Side-chain replacements in a nanobody directed at an AlpA family regulator

The target is an AlpA family transcriptional regulator from an unclassified Limnohabitans, or possibly one domain of that protein. Its binding site is made of helical surfaces and the loops that adjoin them. The binder is a nanobody of 119 residues, numbered sequentially along the chain rather than by an antibody convention. All structures and effects on binding described here are computed, not measured.

Target sequence: MEQHITPRKALRIDSVIERTGVSKTHLYRLIQAEKFPRPVKLSERVSVWDAALVDQWLSSKFEGVKA

Starting nanobody: QVKLEESGGGLVQAGRSLRLSCAASEHNLRNYIMGWFRQAPGKERESVAVIVWGSDFISYADSVKGRFTISRDNAKKTLYLQMNSLKPEDTAVYYCAASDLISDLEPSWGQGTQVTVSS

The two are predicted to dock like this:
């Protein structure tokens, strides 16, 4: 049995939309263009995003300034 | 490009409050992230507080949590920073910034407003 010492926070699509203010359609367009983090599929119907990667993406919009 | 105009800076005594304003020229900020940044002499510019305009997501630097509050008024297209319990280490030029989350455009920056906190 394997344990991770630093648990990651996972966001579902509704939480990603709430955090970024960007619609589902636009988020997937950005993913297709390689301009937004890709989700990890946990099942056929469940995709999740690493919250730290989403927050890093938001911070990147200010040219490397800490958020 | 969004034009940003800061106001509200000045000289204040430690422990007092100031409120900064940043008026944006853009009529639709739905897909924007905006924020306040500061730069003290001899230091790198750092993030103070950011808000995703189209949502309730807000993030603060640890050094200002509990003392500063970012907010917005969508009708006036204006961003605010309420700065309470000011300390001399808050002395800096404060900048408003805005970036469109869905485009490749560079962020827009205001000209800055000086905040000086005396002991």
């Amino acid at each position: 049995m394997e344990q991770h010492i630093t648990p990651r926070k996972a966001l579902r699509i509704d939480s990603v939309i709430e955090r970024t203010g960007v619609s589902k359609t636009h988020l997937y367009r950005l993913i297709q263009a390689e301009k937004f983090p890709r989700p990890v599929k946990l099942s056929e119907r469940v995709s999740v995003w690493d919250a730290a990667l989403v927050d890093q993406w938001l911070s990147s919009k200010f040219e490397g300034v800490k958020a | 490009q969004v034009k940003l105009e800061e106001s509200g800076g000045g000289l204040v005594q430690a422990g007092r409050s100031l409120r900064l304003s940043c008026a944006a020229s853009e009529h639709n900020l739905r897909n924007y992230i905006m924020g306040w940044f500061r730069q003290a002499p001899g230091k790198e510019r750092e993030s103070v507080a950011v808000i995703v305009w189209g949502s309730d997501f807000i993030s603060y630097a640890d050094s200002v949590k509990g003392r500063f509050t970012i907010s917005r008024d969508n009708a006036k297209k204006t961003l605010y920073l309420q700065m309470n319990s000011l300390k001399p280490e808050d002395t800096a030029v404060y900048y408003c910034a805005a970036s469109d989350l869905i485009s490749d455009l560079e962020p827009s920056w205001g000209q800055g407003t000086q905040v000086t906190v005396s002991s």

In the starting complex, binder residues Ile33, Phe37, Val50 and Ala97 gather around target Phe62. The binder's CDR2 loop lies along target Glu18 to Thr20 and reaches Asp55 and Leu58, while CDR3 meets target Val22, His26, Lys35, Trp57 and Lys61. Each mutant is compared with the parent sequence, meaning the best design so far. Replacements always refer to the binder.

The mutant A98L+L101I is predicted to be harmful. In the parent's CDR3, Ala98 only grazes target Phe62, whereas Leu101 rests against target Val22, Trp57, Leu58 and Lys61 and forms a backbone hydrogen bond to that lysine. The mutant cannot be placed reliably on the target. Extra bulk at 98 or branching nearer the backbone at 101 could be responsible, and the parent is kept.

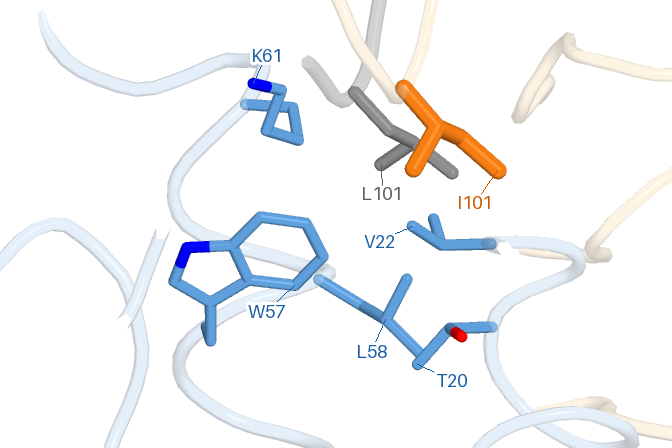
Replacement L101I near target Val22, Trp57, Leu58 and Lys61, with the old side chain gray, the new one orange and target residues blue. The close-ups each come from a single predicted structure, whose polar contacts are dashed; only those that persist from model to model count as bonds in the text.

G54S+D100H is expected to enhance affinity and becomes the parent sequence. Gly54 in CDR2 brushes target Gly21, but the serine makes no consistent contact. In CDR3, residue 100 stays at the fringe of target Lys61 as either aspartate or histidine. Neighbouring Ser99 does gain contact with target Phe62, so the benefit may be indirect, and it cannot be assigned to either replacement.

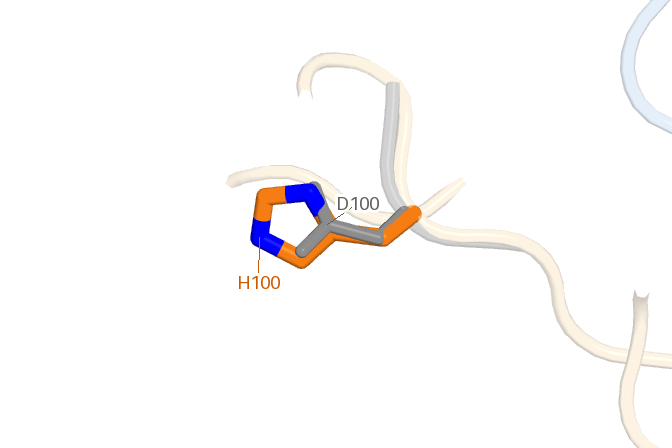
Replacement D100H, with no target residue near enough to be drawn.

S99A is predicted to be helpful and is carried forward. Ser99 lies against target Lys61 and Phe62 and hydrogen-bonds to the lysine backbone. Alanine keeps both neighbours but gives up the bond, and binder Ile33 loses its contact with Lys61. A methyl group probably suits the aromatic ring and the lysine's hydrocarbon stem better than a hydroxyl, which must shed water to be buried.

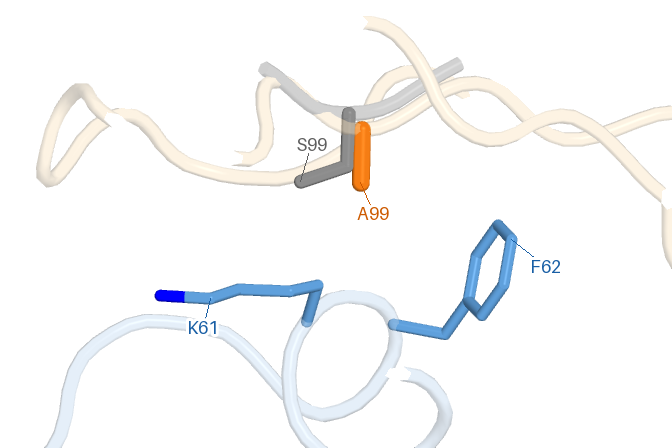
Replacement S99A beside target Lys61 and Phe62.

With V52P, affinity is expected to rise, and the proline joins the parent sequence. Val52 in CDR2 touches target Thr20 and Leu58, while proline retains only Thr20. Binder Phe57 and Leu101 also leave Leu58, and Ser54 settles against target Gly21. These contacts alone do not explain the gain, but proline restricts the backbone and may hold the loop in a suitable shape.

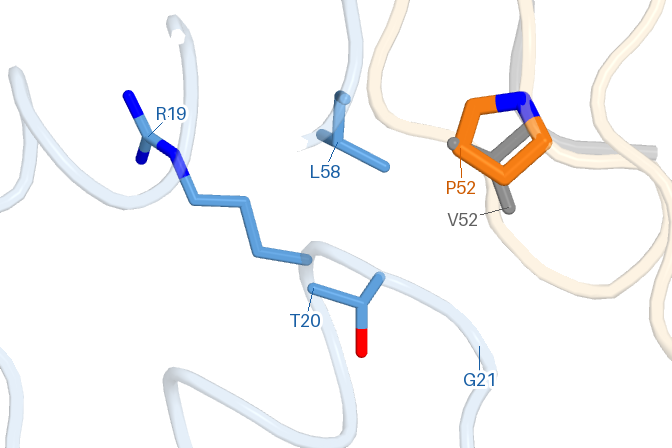
Replacement V52P among target Arg19, Thr20, Gly21 and Leu58.

A97L+I102S is predicted to be very harmful and is discarded. In the parent, Ala97 sits against target Phe62, and Ile102 covers target Val22 and His26. No dependable complex emerges for the mutant. Leucine may crowd the phenylalanine, serine may leave a nonpolar patch uncovered, or both may happen.

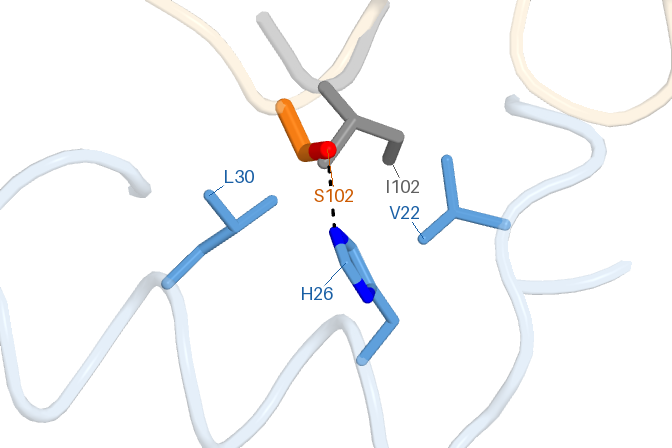
Replacement I102S near target Val22, His26 and Leu30.

F57Y is predicted to be harmless, though no improvement, so phenylalanine stays. The CDR2 ring at 57 lies against target Arg19 and Asp55, and tyrosine preserves this arrangement while adding hydrogen bonds to both. Such bonds may do little more than replace those the charged groups already make with water.

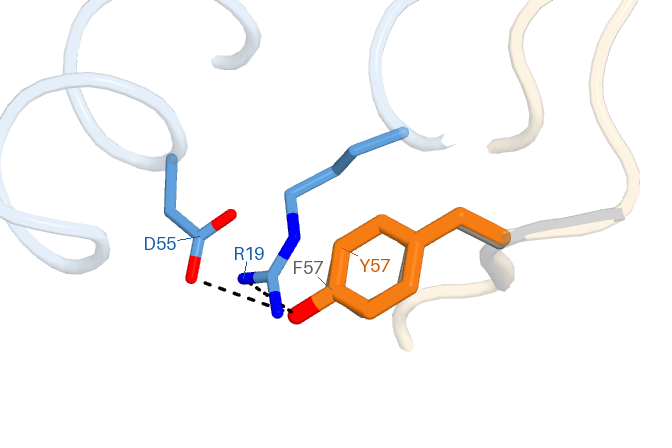
Replacement F57Y beside target Arg19 and Asp55.

F57G is expected to reduce affinity sharply and is not kept. Glycine scarcely reaches target Arg19 and Asp55. Nearby, binder Ser55 loses its hydrogen bonds to the backbone of target Glu18 and Arg19, and Ser54 leaves target Gly21. New contacts from binder Ile33, Asp56 and Leu101 do not compensate. The ring therefore seems both to cover target surface and to steady the rest of CDR2.

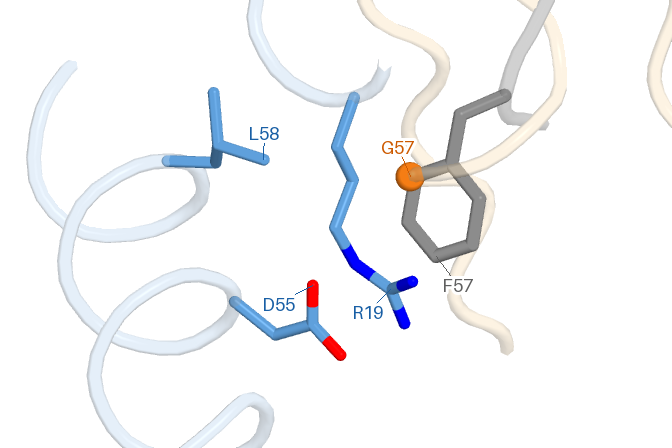
Replacement F57G near target Arg19, Asp55 and Leu58.

For M34P the prediction is a large loss of affinity, and the parent stands. Met34, at the end of CDR1, has only marginal contact with target Phe62, yet the mutant has no well-defined binding position. This residue usually points into the nanobody core, so proline may disturb the strand that presents Ile33.

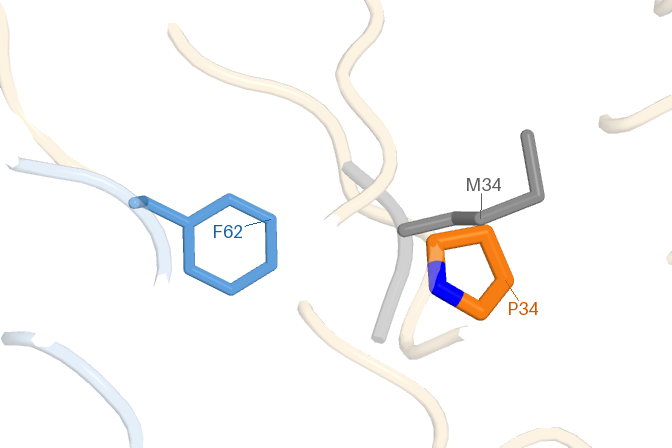
Replacement M34P near target Phe62.

S55Y+F57L is predicted to be strongly harmful and is set aside. Tyr55 reaches target Ile17 and Gly21 but lacks the serine's bonds to the target backbone. Leu57 keeps target Arg19 and loses Asp55. Binder Ser54 and Glu106 also lose their packing against target Gly21 and Val65, respectively. The new nonpolar contacts appear to be a poor exchange, although the two replacements cannot be separated.

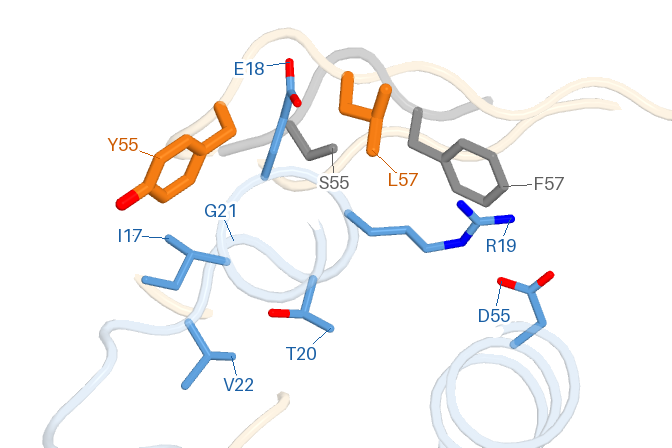
Replacements S55Y+F57L beside target Ile17 to Val22 and Asp55.

R30F+L105P is expected to reduce affinity greatly and is dropped. Arg30 in CDR1 skims target Gly21 and Ser23, and Leu105 in CDR3 skims target Val65. Neither new residue makes a lasting contact. Binder Ile33 regains target Lys61, but Asp104 no longer packs against target Lys35, and Glu106 loses its hydrogen bond to the Val65 backbone. Because these losses flank position 105, the proline may be distorting CDR3, though R30F could also contribute.

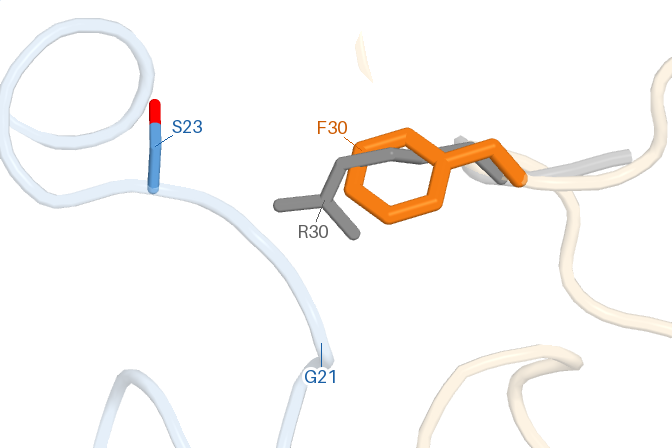
Replacement R30F near target Gly21 and Ser23.

The pair N31S+S55Q is predicted to be very harmful, leaving the parent unchanged. Asn31 in CDR1 is only loosely associated with target Gly21 and His26, whereas Ser55 bonds to the backbone of target Glu18 and Arg19. The mutant's placement is uncertain. Glutamine can form hydrogen bonds but may be too long for this spot, and an effect of N31S is not excluded.

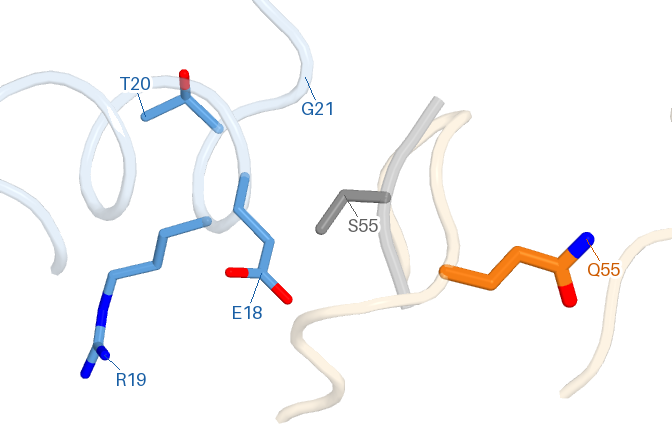
Replacement S55Q near target Glu18 to Gly21, with the mutant laid onto the parent's pose.

A steep fall in affinity is expected for S55H+F57N, which is not retained. It removes both the serine that bonds to the target backbone and the ring that covers target Arg19 and Asp55, and it yields no reliable complex. Histidine and asparagine are polar, but polarity alone probably cannot make up for a change of shape here.

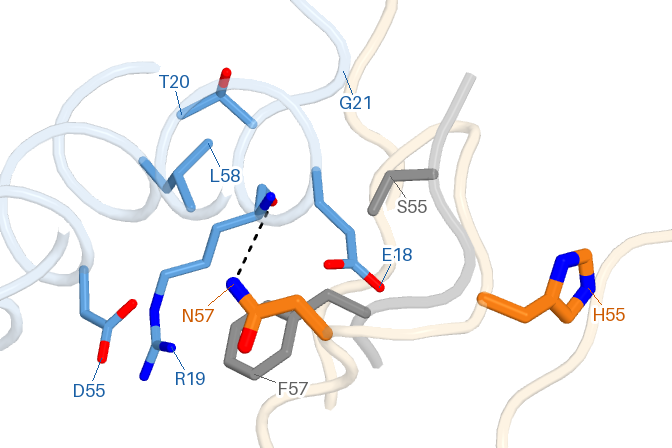
Replacements S55H+F57N near target Glu18 to Gly21, Asp55 and Leu58.

L105Y is predicted to make little difference, and leucine remains. Both side chains only graze target Val65, which suggests that this position at the edge of the interface has room for a ring but little to gain from one.

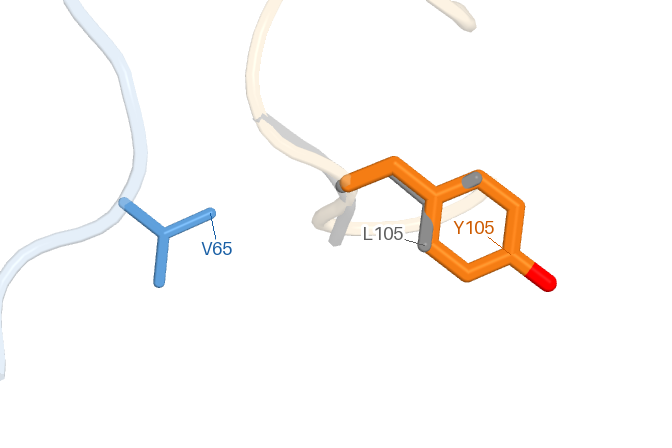
Replacement L105Y beside target Val65.

P52T+L101F is expected to reduce affinity severely and is passed over. In the parent, Pro52 meets target Thr20, while Leu101 fits against target Val22 and Trp57 and bonds through its backbone to Lys61. The mutant cannot be positioned with confidence. Threonine may loosen CDR2, and phenylalanine may overfill the leucine's space.

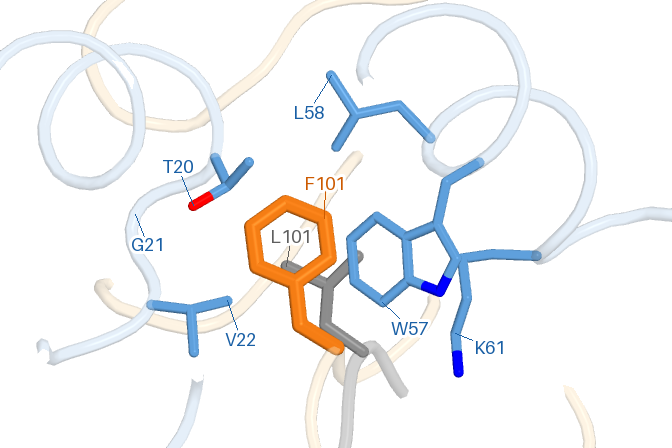
Replacement L101F among target Thr20 to Val22, Trp57, Leu58 and Lys61.

I33P+P52L is predicted to be highly harmful and is likewise discarded. Ile33 in CDR1 normally lies on target Leu58 and Phe62, and Pro52 on target Thr20. No trustworthy binding mode is found. Proline at 33 removes a backbone hydrogen-bond donor, and leucine at 52 is bulkier than valine or proline, so either could upset the fit.

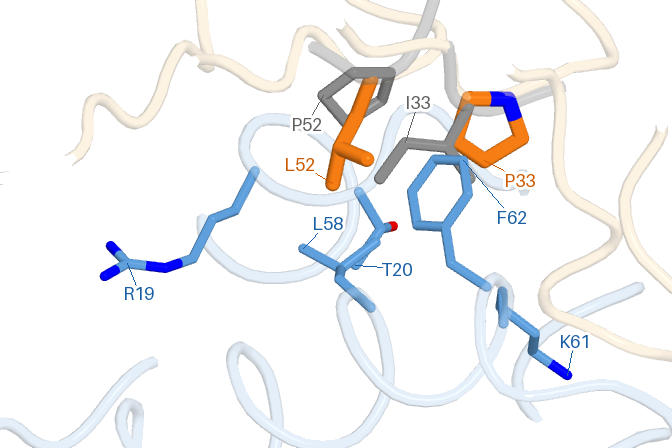
Replacements I33P+P52L near target Arg19, Thr20, Leu58, Lys61 and Phe62, with the mutant laid onto the parent's pose.

I33T is expected to reduce affinity, so isoleucine is kept. Threonine still touches target Phe62 but no longer reaches Leu58, and binder Glu106 loses its bond to the target Val65 backbone. Both side chains branch close to the backbone, so the likely cause is threonine's smaller size and greater polarity on a hydrophobic surface.

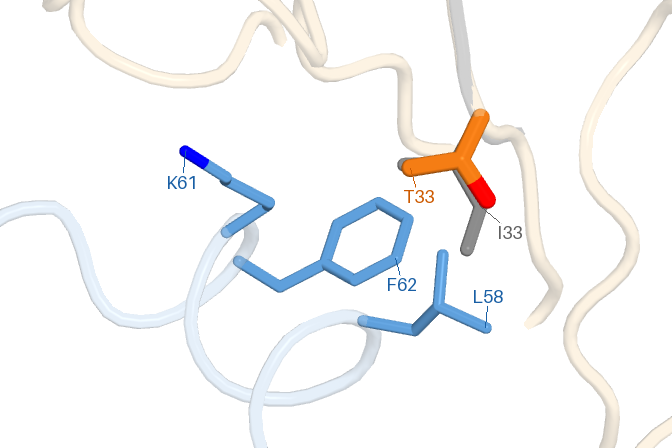
Replacement I33T near target Leu58, Lys61 and Phe62.

L101F on its own is predicted to be very harmful and is not adopted. Leucine's fit against target Val22, Trp57 and Lys61 gives way to an ill-defined complex. This replacement is thus enough to account for the poor result of P52T+L101F, leaving the effect of P52T unknown. A broad, rigid ring probably does not fit here.

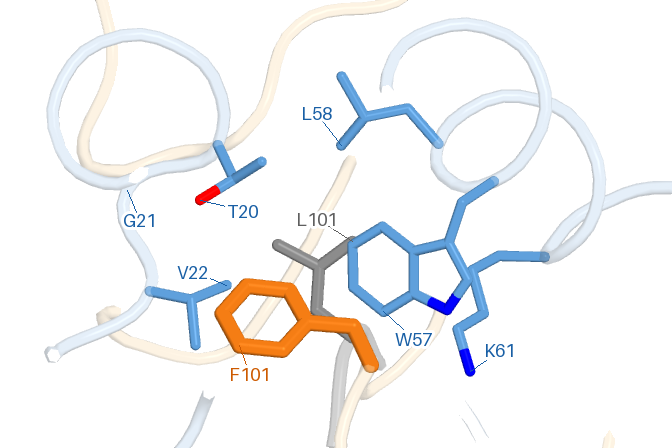
Replacement L101F near target Val22, Trp57, Leu58 and Lys61.

The best design overall is V52P+G54S+S99A+D100H. It is predicted to bind far better than the starting nanobody, and its interface is modelled with confidence.

Final nanobody: QVKLEESGGGLVQAGRSLRLSCAASEHNLRNYIMGWFRQAPGKERESVAVIPWSSDFISYADSVKGRFTISRDNAKKTLYLQMNSLKPEDTAVYYCAAAHLISDLEPSWGQGTQVTVSS

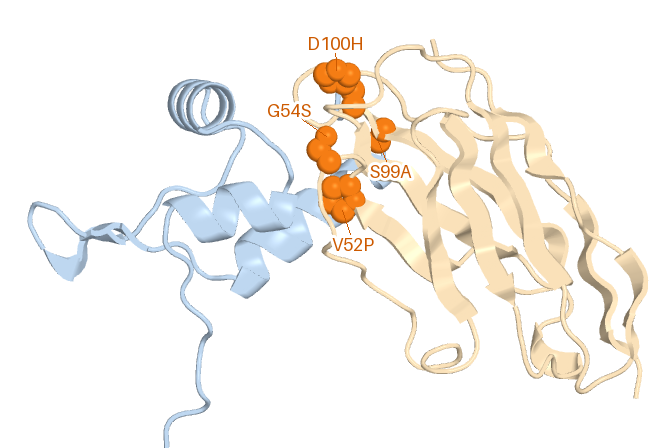
The final complex, with the target pale blue, the binder pale orange and side chains that differ from the start as orange spheres.

The predictions favor a close-fitting nonpolar surface around target Phe62, supplied by binder Ile33, Phe37, Val50, Ala97, Ala99 and Pro107. Within it, isoleucine is preferred to threonine at 33 and alanine to serine at 99. Binder Leu101 and Ile102 extend this surface over target Val22, Trp57 and His26. In CDR2, the favored arrangement is proline at 52 against target Thr20, serine at 55 bonded to the backbone of target Glu18 and Arg19, and phenylalanine or tyrosine at 57 against target Arg19 and Asp55. The support for Ser55 and Ile102 comes only from double mutants, as does that for Ala97. At the rim, binder Asp104 forms a salt bridge with target Lys35 and Glu106 bonds to the target Val65 backbone, though neither is tested by replacement.

The predictions argue against phenylalanine at 101, glycine at 57 and proline at 34. Less certainly, they also disfavor larger side chains at 55, 97 and 98 and proline at 33 or 105. For this target, nonpolar fit and loop shape appear to count for more than extra bulk or added hydrogen bonds.